The target here is the plasmid stabilization protein ParE from Mesorhizobium, a member of a family best known as the toxin half of bacterial toxin-antitoxin pairs. The binder is an antibody Fv, one VH and one VL. Numbering runs sequentially along each chain, so it won't match Kabat. Binder residues carry a VH or VL label below; the others are marked as the target's.

Target sequence: MRHELTQPAERDIRDILRNSMQMFGPQQVRSYARIIERGLELVSEDPDRPGSIERDELAAGVRLLHLEIAARRRGGAAHCLYYMKGRLSDETIGVIVVRVLHERMEPRHRVIRALKNVARAKAGSPEIPDGDEPSSGPGSSFESS

Starting design: VH: EVQLVESGGGLVKPGGSLKLSCTASGFTGLLSVDSWVRQTPEKRLEWVAFIKVSSGSTYYPDTVKGRFTISRDNAENTLYLQMSSLKSEDTAIYYCARIYARIEAYWGLGTTLTVSS VL: DIQMTQSPSSLSASLGGRVTITCKASQDIYDDLAWYQHKPGKGPRLLIHYASFLQPGIPSRFSGSGSGRDYSFSISNLEPEDVATYYCLQEYSLFSFGAGTKLELK

The predicted pose of the binder on its target:
Amino acid sequence: MRHELTQPAERDIRDILRNSMQMFGPQQVRSYARIIERGLELVSEDPDRPGSIERDELAAGVRLLHLEIAARRRGGAAHCLYYMKGRLSDETIGVIVVRVLHERMEPRHRVIRALKNVARAKAGSPEIPDGDEPSSGPGSSFESS
Amino acid sequence: EVQLVESGGGLVKPGGSLKLSCTASGFTGLLSVDSWVRQTPEKRLEWVAFIKVSSGSTYYPDTVKGRFTISRDNAENTLYLQMSSLKSEDTAIYYCARIYARIEAYWGLGTTLTVSS
Amino acid sequence: DIQMTQSPSSLSASLGGRVTITCKASQDIYDDLAWYQHKPGKGPRLLIHYASFLQPGIPSRFSGSGSGRDYSFSISNLEPEDVATYYCLQEYSLFSFGAGTKLELK
């Protein structure tokens, strides 16, 4: 299957890589970018793959893949892909990556907001921004959401 | 290492069409964004087309929308810019660029398009 | 569309001197700002990415700073090879370039 990222998911990846640059430098950013890409490939190849988790309580059809599976070692990554099957921009059915969140982040509000923004974009409405409430510190997407 | 080579530039009359190619060698990741950027005779750099490798989504500024089409051939690792209804203000050096994961940027040396009556 | 306002449009400075170029974005771009050097007959050359990180091989006399909407680029100890046009580029949403700054030596 093909995949597409929501705008929040794209911002999540940007924020993850920016934080990795600030904390660890370009070599770590390259390594983590490859892990994220591998995760995207895994969910595109088999959206219902072993090791992915149903998260229908967030929204119908939502699944989670922990990126340590893409890193192929425990502790190799700290972020999760939240994704679902759906209609892509070219009208084909594929994988929509809704968010990419740190494993310690509470996903419900963030996933629901991103799905509302997808629905608003299809209807031609402006995106509803993420809240910037200071429940998190600076630096990472876990910190900035 | 990623290398980008543009080709297909030349002299075209107003109203004409031309297709530019950009052959890439080396790594292409899903987190890449490919773009065509032009340098005008006034030495301004202008973005003219943008494609996200992961989704195939394309974007254009109003100045070229409807006249230019960016596309990729993933099997050939080649980026294209199909241009039609060319105007004298499209005269420029056209560069292809690849930005990977917002940490790596690769640029070609450019190919020149001249639109002259 | 994100607009980049780059100042000044041209600079004239002496060898060994220091210059500063600024770019202001029309919205927050979260440090997704690059600085490029461009010389006739060559492709654009990336100097700084993420507002402040020097590309490998770029001399430390080049520096960048800023956040949010306001970004600065400086060259200290100017050398003859620094004669070029310099551009900021935001990469937060598509691409937007500043208008460029032509640097000349007196």

The starting design sat mostly against the target's helices. On the VH side, L30 and L31 lay against the target's E37, with L31 also reaching I13 and A33. Y100 hydrogen-bonded to the target's E37, K52 paired with its E10, I103 rested on V29 and R30, and E104 formed a salt bridge with R30. The VL covered the neighbouring patch: Y50 on the target's R18 and M21, F53 on M21, and D32 and Y92 by R14. So the surface on offer was greasy patches ringed by charge, much of it arginine.

Keep in mind that all of this is computed: a structure prediction model's interface score sorted better from worse, and nothing was measured at the bench. Each round below altered the current lead, meaning the best design up to that point.

### Round 1: VH E104W and VL F53Y

With VH E104W and VL F53Y made together, predicted affinity fell sharply, and the starting design remained the current lead. Before the change, VH E104 in CDR-H3 held a salt bridge with the target's R30, and VL F53 in CDR-L2 lay on the target's M21. Afterwards the model could not place the pair reliably, so there are no new contacts to read. Tryptophan has no negative charge to offer an arginine, which may be part of the story, but the round can't separate the two changes.

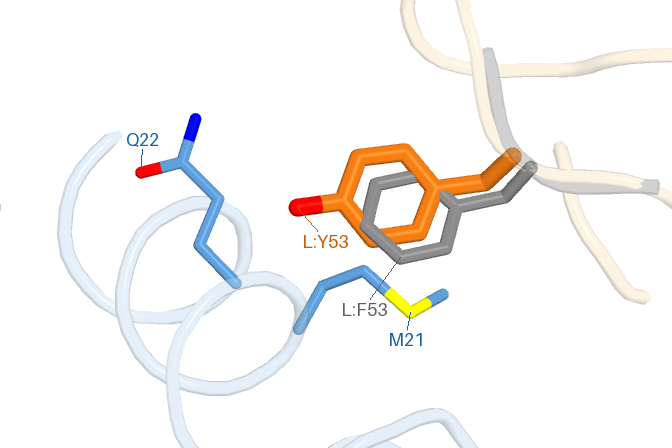
VL F53Y laid onto the earlier design's pose, with the target's M21 and Q22 in blue, the old side chain gray and the new one orange. In every panel, a dashed line is a polar contact in that particular model; only those that persist from model to model count as bonds in the text.

### Round 2: VH S54N and VL Y50H

The pair VH S54N and VL Y50H was predicted to be advantageous, and it became the current lead. In CDR-H2, S54 had only brushed the target's H3 and L5; N54 settled against L5. In CDR-L2, H50 kept the contact with the target's M21 but gave up the one with R18. The pose also shifted: VH S55 gained a hydrogen bond to the target's E10, VL D32 a salt bridge with R18, and VL H49 a contact with P26. The likeliest reason is the new polar and charged pairing that came with the shift, though which change prompted it is unknown.

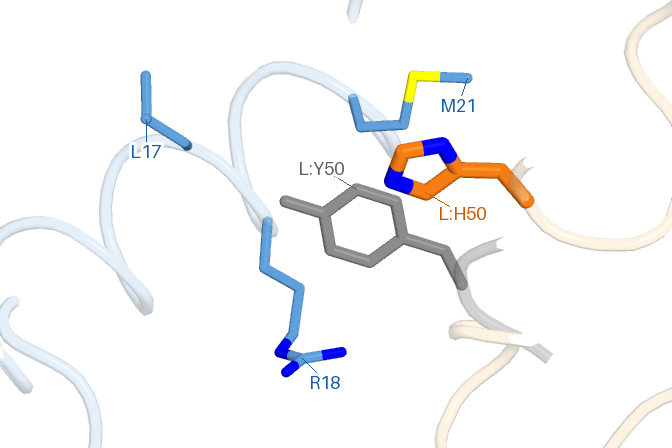
VL Y50H beside the target's L17, R18 and M21.

### Round 3: VH L30F and VH L31F

Swapping both CDR-H1 leucines for phenylalanine, L30F and L31F, was predicted to be severely damaging, so the round 2 design stayed in front. In that lead, both leucines made backbone hydrogen bonds to the target's E37, and L31 also nestled among I13, A33 and I36. The double variant gave no trustworthy placement. Phenylalanine is just as greasy as leucine but bulkier, so a shortage of room is a fair guess. Whether one ring or both caused the trouble can't be told.

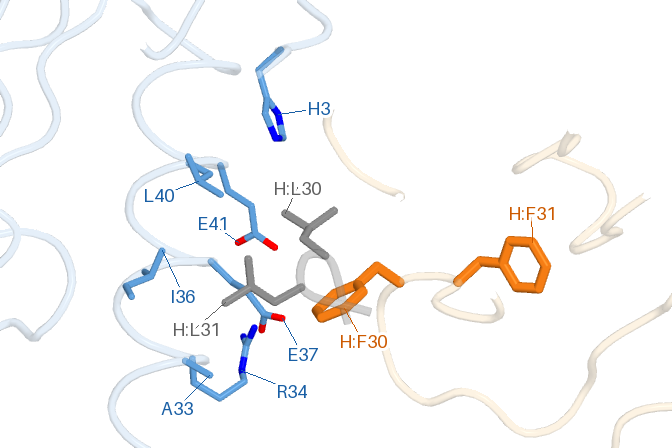
VH L30F and L31F laid onto the earlier design's pose, with the target's H3, A33, R34, I36, E37, L40 and E41.

### Round 4: VH N54G and VH S55D

Next came two neighbours in CDR-H2, N54G and S55D, and together they were predicted to be tolerated, with no real movement either way. The current lead was kept. G54 lost the contact with the target's L5 and only grazed H3. D55 gave up the hydrogen bond to the target's E10 and ended near that residue with the same negative charge, but it gained a backbone hydrogen bond to R2 and a contact with E4. Gains and losses may simply have offset each other.

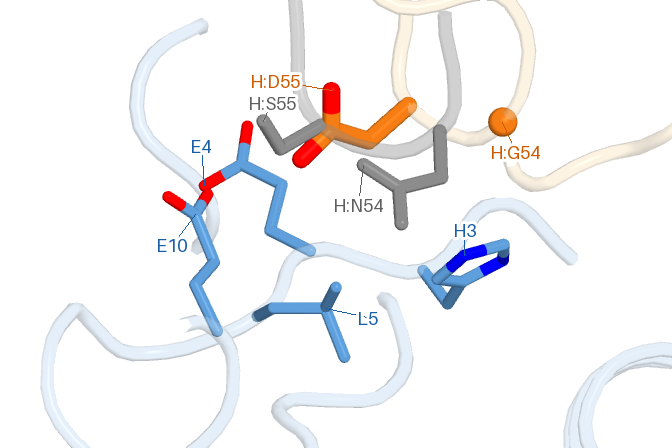
VH N54G and S55D, with the target's H3, E4, L5 and E10.

### Round 5: VH Y100D and VL F53P

VH Y100D combined with VL F53P was predicted to diminish binding badly, and the change was dropped. VH Y100, in CDR-H3, had been lying on the target's E37 and hydrogen-bonding to it; VL F53 had been covering the target's M21 and P26. No dependable pose came back for the variant. An aspartate would bring negative charge towards a glutamate and lose the aromatic ring, a plausible reason for the drop. Proline at VL 53 changed at the same time, however, so the blame stays shared.

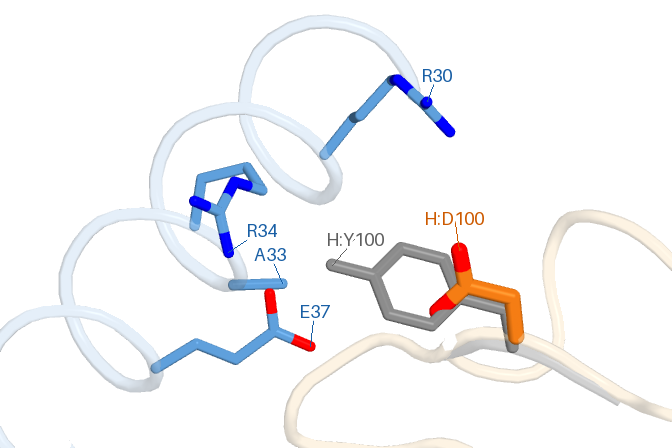
VH Y100D laid onto the earlier design's pose, with the target's R30, A33, R34 and E37.

### Round 6: VH S57G

VH S57G, a single change in CDR-H2, left predicted affinity about where it was, and the current lead did not change. S57 had made only loose contact with the target's E10, and G57 made no lasting contact at all. With so little there to begin with, there was probably little to lose.

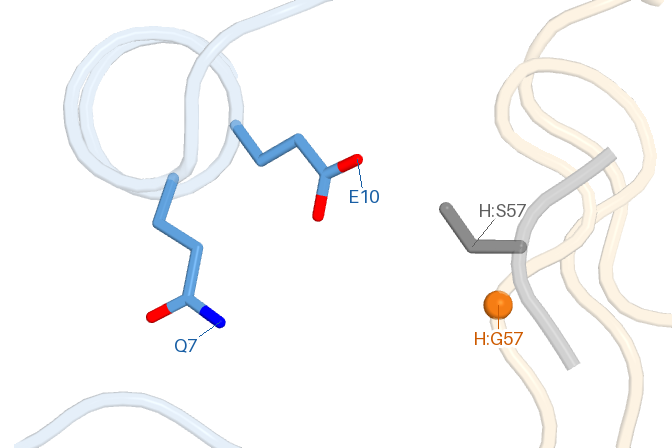
VH S57G near the target's Q7 and E10.

### Round 7: VL Y30R and VL Y92E

Two light-chain tyrosines changed together, Y30R in CDR-L1 and Y92E in CDR-L3, and the pair was predicted to boost binding. It was carried forward as the current lead. Y92 had touched the target's R18 and made a backbone hydrogen bond to R14; E92 formed salt bridges with both arginines. R30 kept the backbone hydrogen bond to the target's R18 and lay against it, despite the matching positive charges. The new acid facing two arginines is the more obvious source of the gain, but that is an inference, since neither change was tried alone.

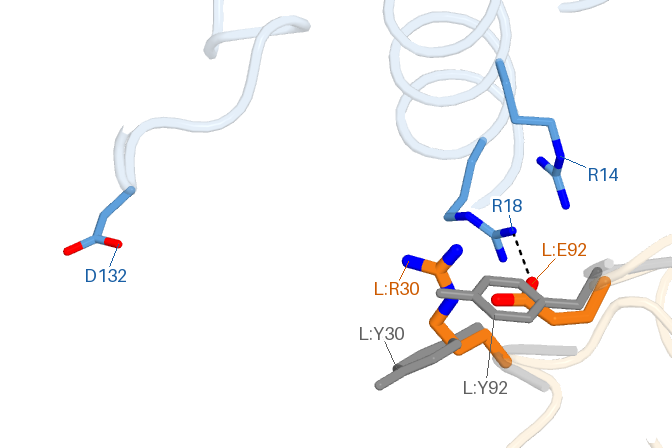
VL Y30R and Y92E, with the target's R14, R18 and D132.

### Round 8: VH A101V

VH A101V, a lone change in CDR-H3, was predicted to be advantageous, and it took over as the current lead. A101 had come only loosely near the target's L17, V29 and A33, whereas V101 made firm contact with all three. Here the credit is clean, because nothing else changed. Two extra methyl groups against a greasy patch probably bury more nonpolar surface.

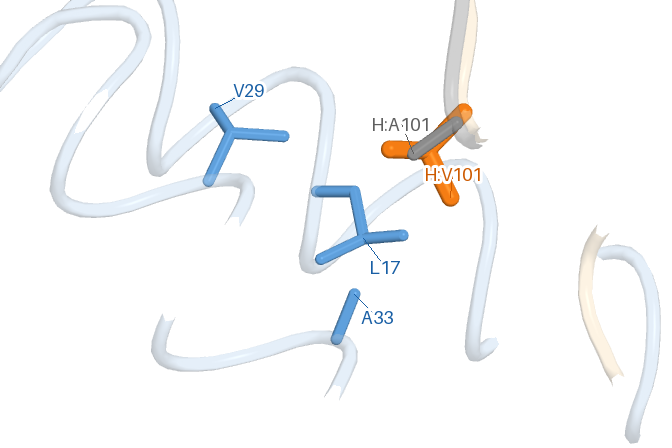
VH A101V against the target's L17, V29 and A33.

### Round 9: VH I103W and VH E104D

Making I103W and E104D side by side in CDR-H3 cost a great deal of predicted affinity, so the lead with V101 stayed. I103 had rested on the target's P26, V29 and R30, while E104 held its salt bridge with R30. The double variant had no pose worth trusting. Aspartate keeps the charge but is shorter, and tryptophan is far larger than isoleucine. Either size mismatch could matter, and this round doesn't say which did.

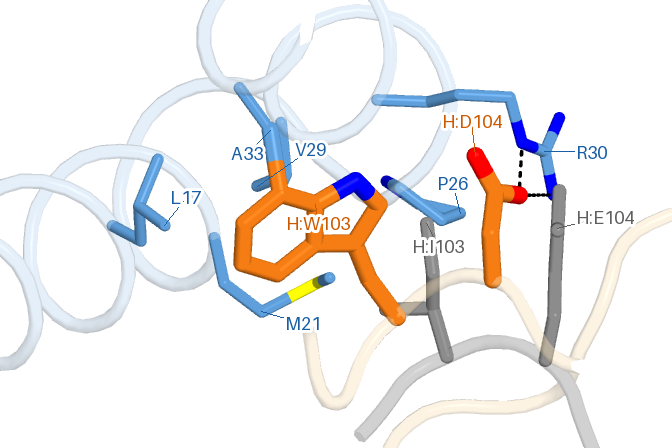
VH I103W and E104D laid onto the earlier design's pose, with the target's L17, M21, P26, V29, R30 and A33.

### Round 10: VH Y59I

VH Y59I, in CDR-H2, was predicted to be neutral, and the current lead stood. Y59 had only a loose brush with the target's E143, and I59 lost even that. This position seems to sit at the margin of the interface, where a side chain contributes little.

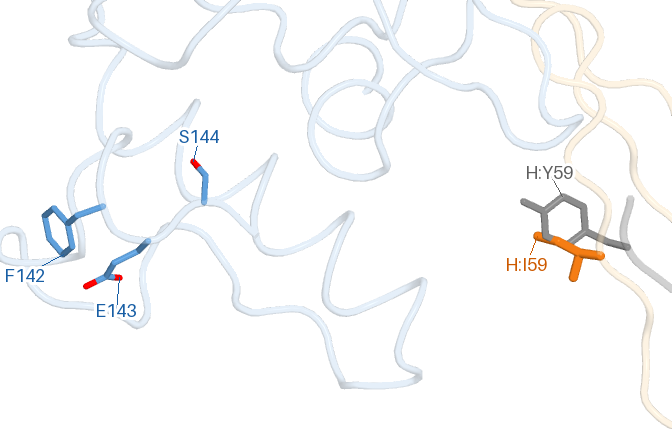
VH Y59I near the target's F142, E143 and S144.

### Round 11: VH R102W and VL H49I

For VH R102W plus VL H49I, predicted affinity fell plainly, though not drastically, and the pair was not kept. On paper, W102 in CDR-H3 looked reasonable: R102 had lain against the target's R14, like charge to like charge, and W102 kept that contact and added L17. VL H49 is a framework residue just before CDR-L2; I49 held on to the target's P26 but lost M21, while VL F53 picked up G25. The contacts don't really account for the drop, and the two changes weren't separated.

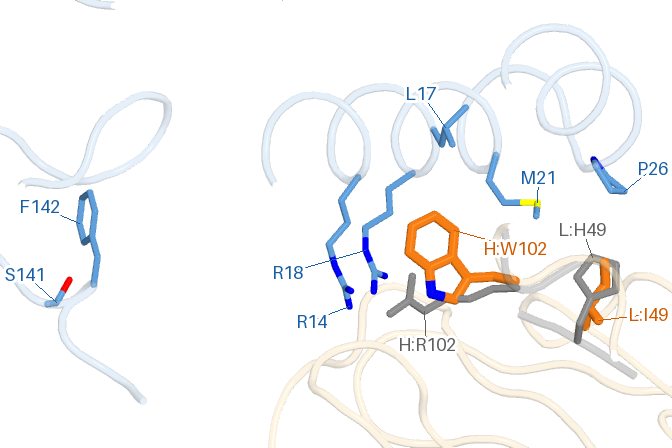
VH R102W and VL H49I, with the target's R14, L17, R18, M21, P26, S141 and F142.

### Round 12: VH L31K and VH Y59V

VH L31K together with VH Y59V was predicted to be very damaging, so the current lead held. L31 had been in among the target's I13, A33, I36 and E37, with its backbone bonded to E37. K31 lost all of that and only skimmed S145. The pose moved as well: VH F27 came off the target's R34, L30 lost its backbone bond to E37, and V101 traded A33 for F142. A charged lysine suits a greasy pocket poorly, which is the likely cause. V59 lost only a marginal contact with E143, as I59 had in round 10 at no predicted cost.

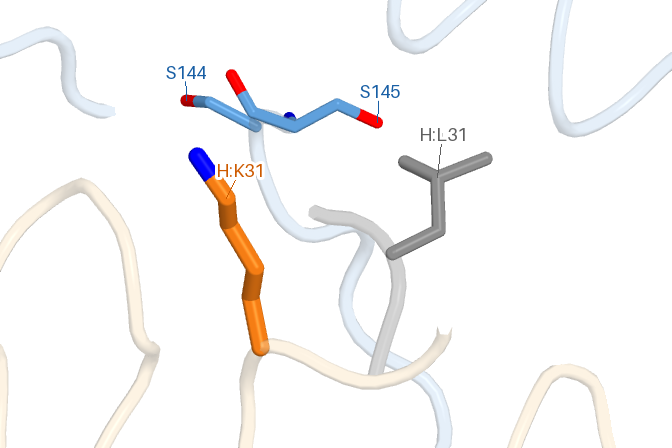
VH L31K, with the old binder laid onto the new pose and the target's S144 and S145 drawn.

### Round 13: VH I103Q

VH I103Q, made alone, sent predicted affinity down steeply, and the current lead was unchanged. I103 covered the target's P26, V29 and R30; for Q103 the model offered no reliable placement. Glutamine is close to isoleucine in size but polar, so the loss of greasy character at this spot is the probable reason.

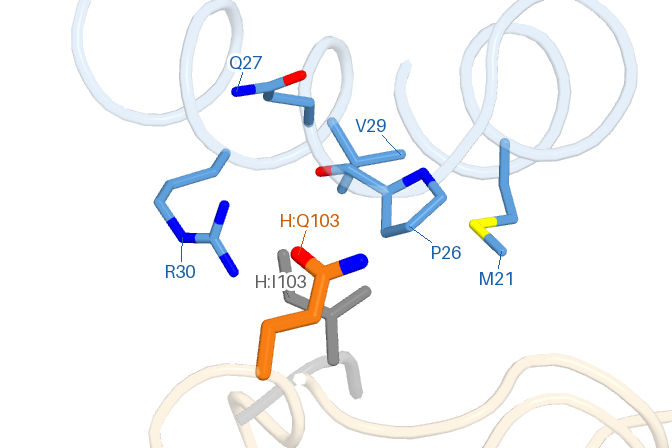
VH I103Q laid onto the earlier design's pose, with the target's M21, P26, Q27, V29 and R30.

### Round 14: VL H49F and VL H50L

Replacing the two adjacent histidines, VL H49F and H50L, was predicted to diminish binding, and the lead kept both. F49 stayed on the target's M21 but lost P26, and L50 still touched M21. Further off, VH L31 lost I36 and VH V101 lost V29 and A33, while VL R30 came near R11, another positive charge. More greasy character at 49 and 50 did not help, perhaps because of those losses elsewhere.

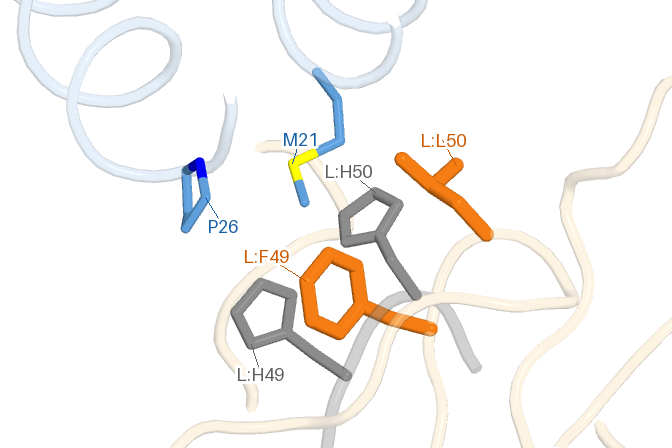
VL H49F and H50L, with the target's M21 and P26.

### Round 15: VH V33T and VL S93G

VH V33T and VL S93G were predicted to be tolerated as a pair, leaving the current lead where it was. V33, in CDR-H1, had no steady contact with the target, and T33 found one with F142. S93, in CDR-L3, had skimmed the target's G139, S140 and S141; G93 skimmed S140 and F142 instead. One added contact at the edge evidently wasn't enough to register.

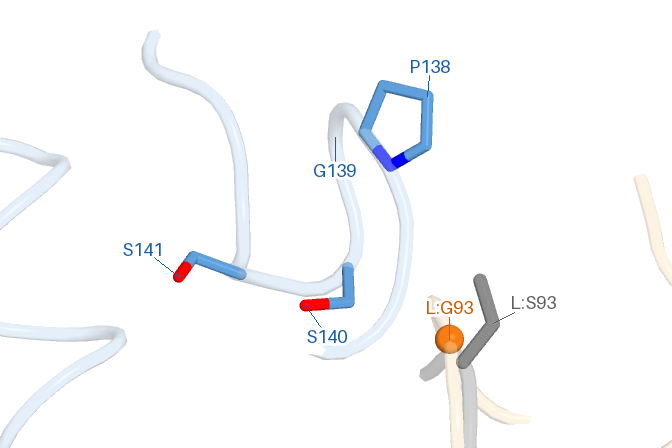
VL S93G near the target's P138, G139, S140 and S141.

### Round 16: VH F27L and VL H50K

With VH F27L and VL H50K, predicted affinity dropped heavily, and the lead stayed put. L27, in CDR-H1, made only glancing contact with the target's R34, where F27 had lain firmly. K50 left M21 and moved against R18, positive beside positive. The pose shifted too, costing VH L31 its contact with I36, V101 its contact with V29, and I103 its contact with P26. Like charges near R18 may have contributed, but the round doesn't isolate K50.

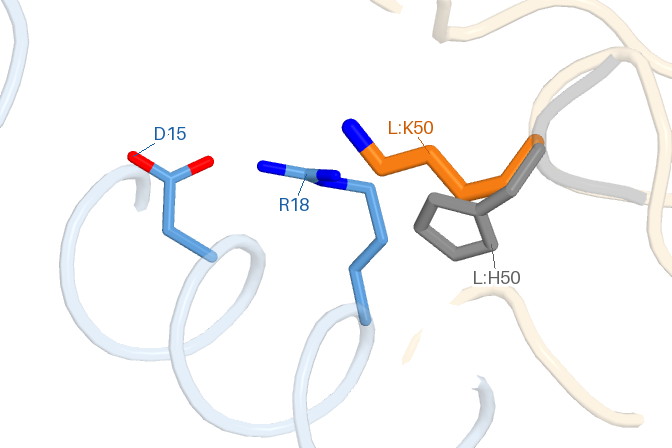
VL H50K, with the old binder laid onto the new pose and the target's D15 and R18 drawn.

### Round 17: VH F27Y

VH F27Y, on its own, was predicted to make no real difference, and the current lead was retained. Y27 only grazed the target's R34, where F27 had made firm contact. Weakening that one contact therefore seems affordable, at least when an aromatic ring remains.

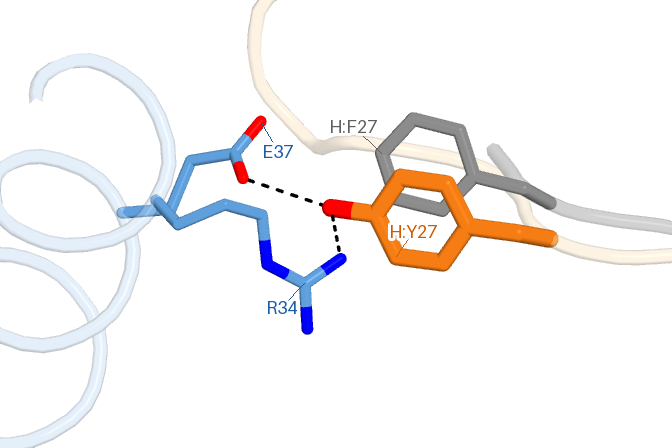
VH F27Y, with the target's R34 and E37.

### Where it ended up

The best design overall was the one from round 8, carrying VH S54N and A101V with VL Y30R, Y50H and Y92E. Its interface was predicted with confidence, and its predicted affinity was far above the starting design's.

Final design: VH: EVQLVESGGGLVKPGGSLKLSCTASGFTGLLSVDSWVRQTPEKRLEWVAFIKVNSGSTYYPDTVKGRFTISRDNAENTLYLQMSSLKSEDTAIYYCARIYVRIEAYWGLGTTLTVSS VL: DIQMTQSPSSLSASLGGRVTITCKASQDIRDDLAWYQHKPGKGPRLLIHHASFLQPGIPSRFSGSGSGRDYSFSISNLEPEDVATYYCLQEESLFSFGAGTKLELK

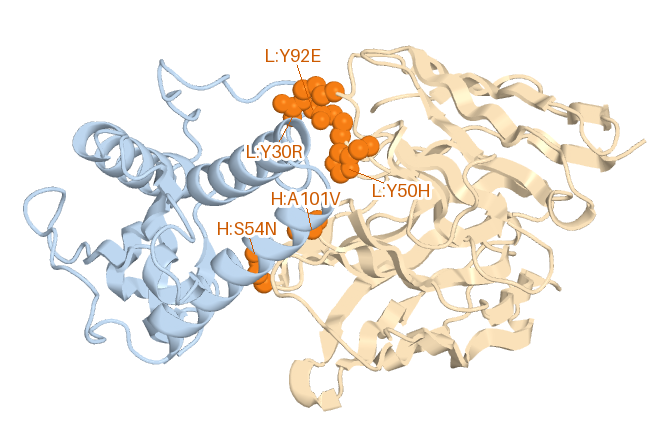
The whole final complex, target pale blue and binder pale orange, with side chains that differ from the start as orange spheres.

### What this target wants from a binder

The predictions favor a greasy VH core with charge placed around it. The best-supported lesson is in CDR-H3: valine at 101 beat alanine on its own, and isoleucine at 103 should stay, since glutamine alone was heavily penalized and tryptophan failed alongside E104D. In CDR-H1, leucine at 31 looks well matched to the target's I13, A33 and I36; lysine and phenylalanine both did badly there, each with a second change. Keep VH Y100 near the target's E37 and VH E104 on its R30, although their replacements were only tested in pairs.

On the light chain, the target's R14 and R18 appear to reward acids, as at VL D32 and E92. Added positive charge is less clear-cut: R30 came in with a winning pair, K50 with a losing one. Histidines at 49 and 50 and phenylalanine at 53 are the safer picks by these predictions, again from paired changes. VH S57 and Y59 look free to vary, and VH F27 accepts tyrosine. Above all, avoid polar or oversized side chains in the greasy core, and don't expect an extra contact at the edge to raise predicted affinity.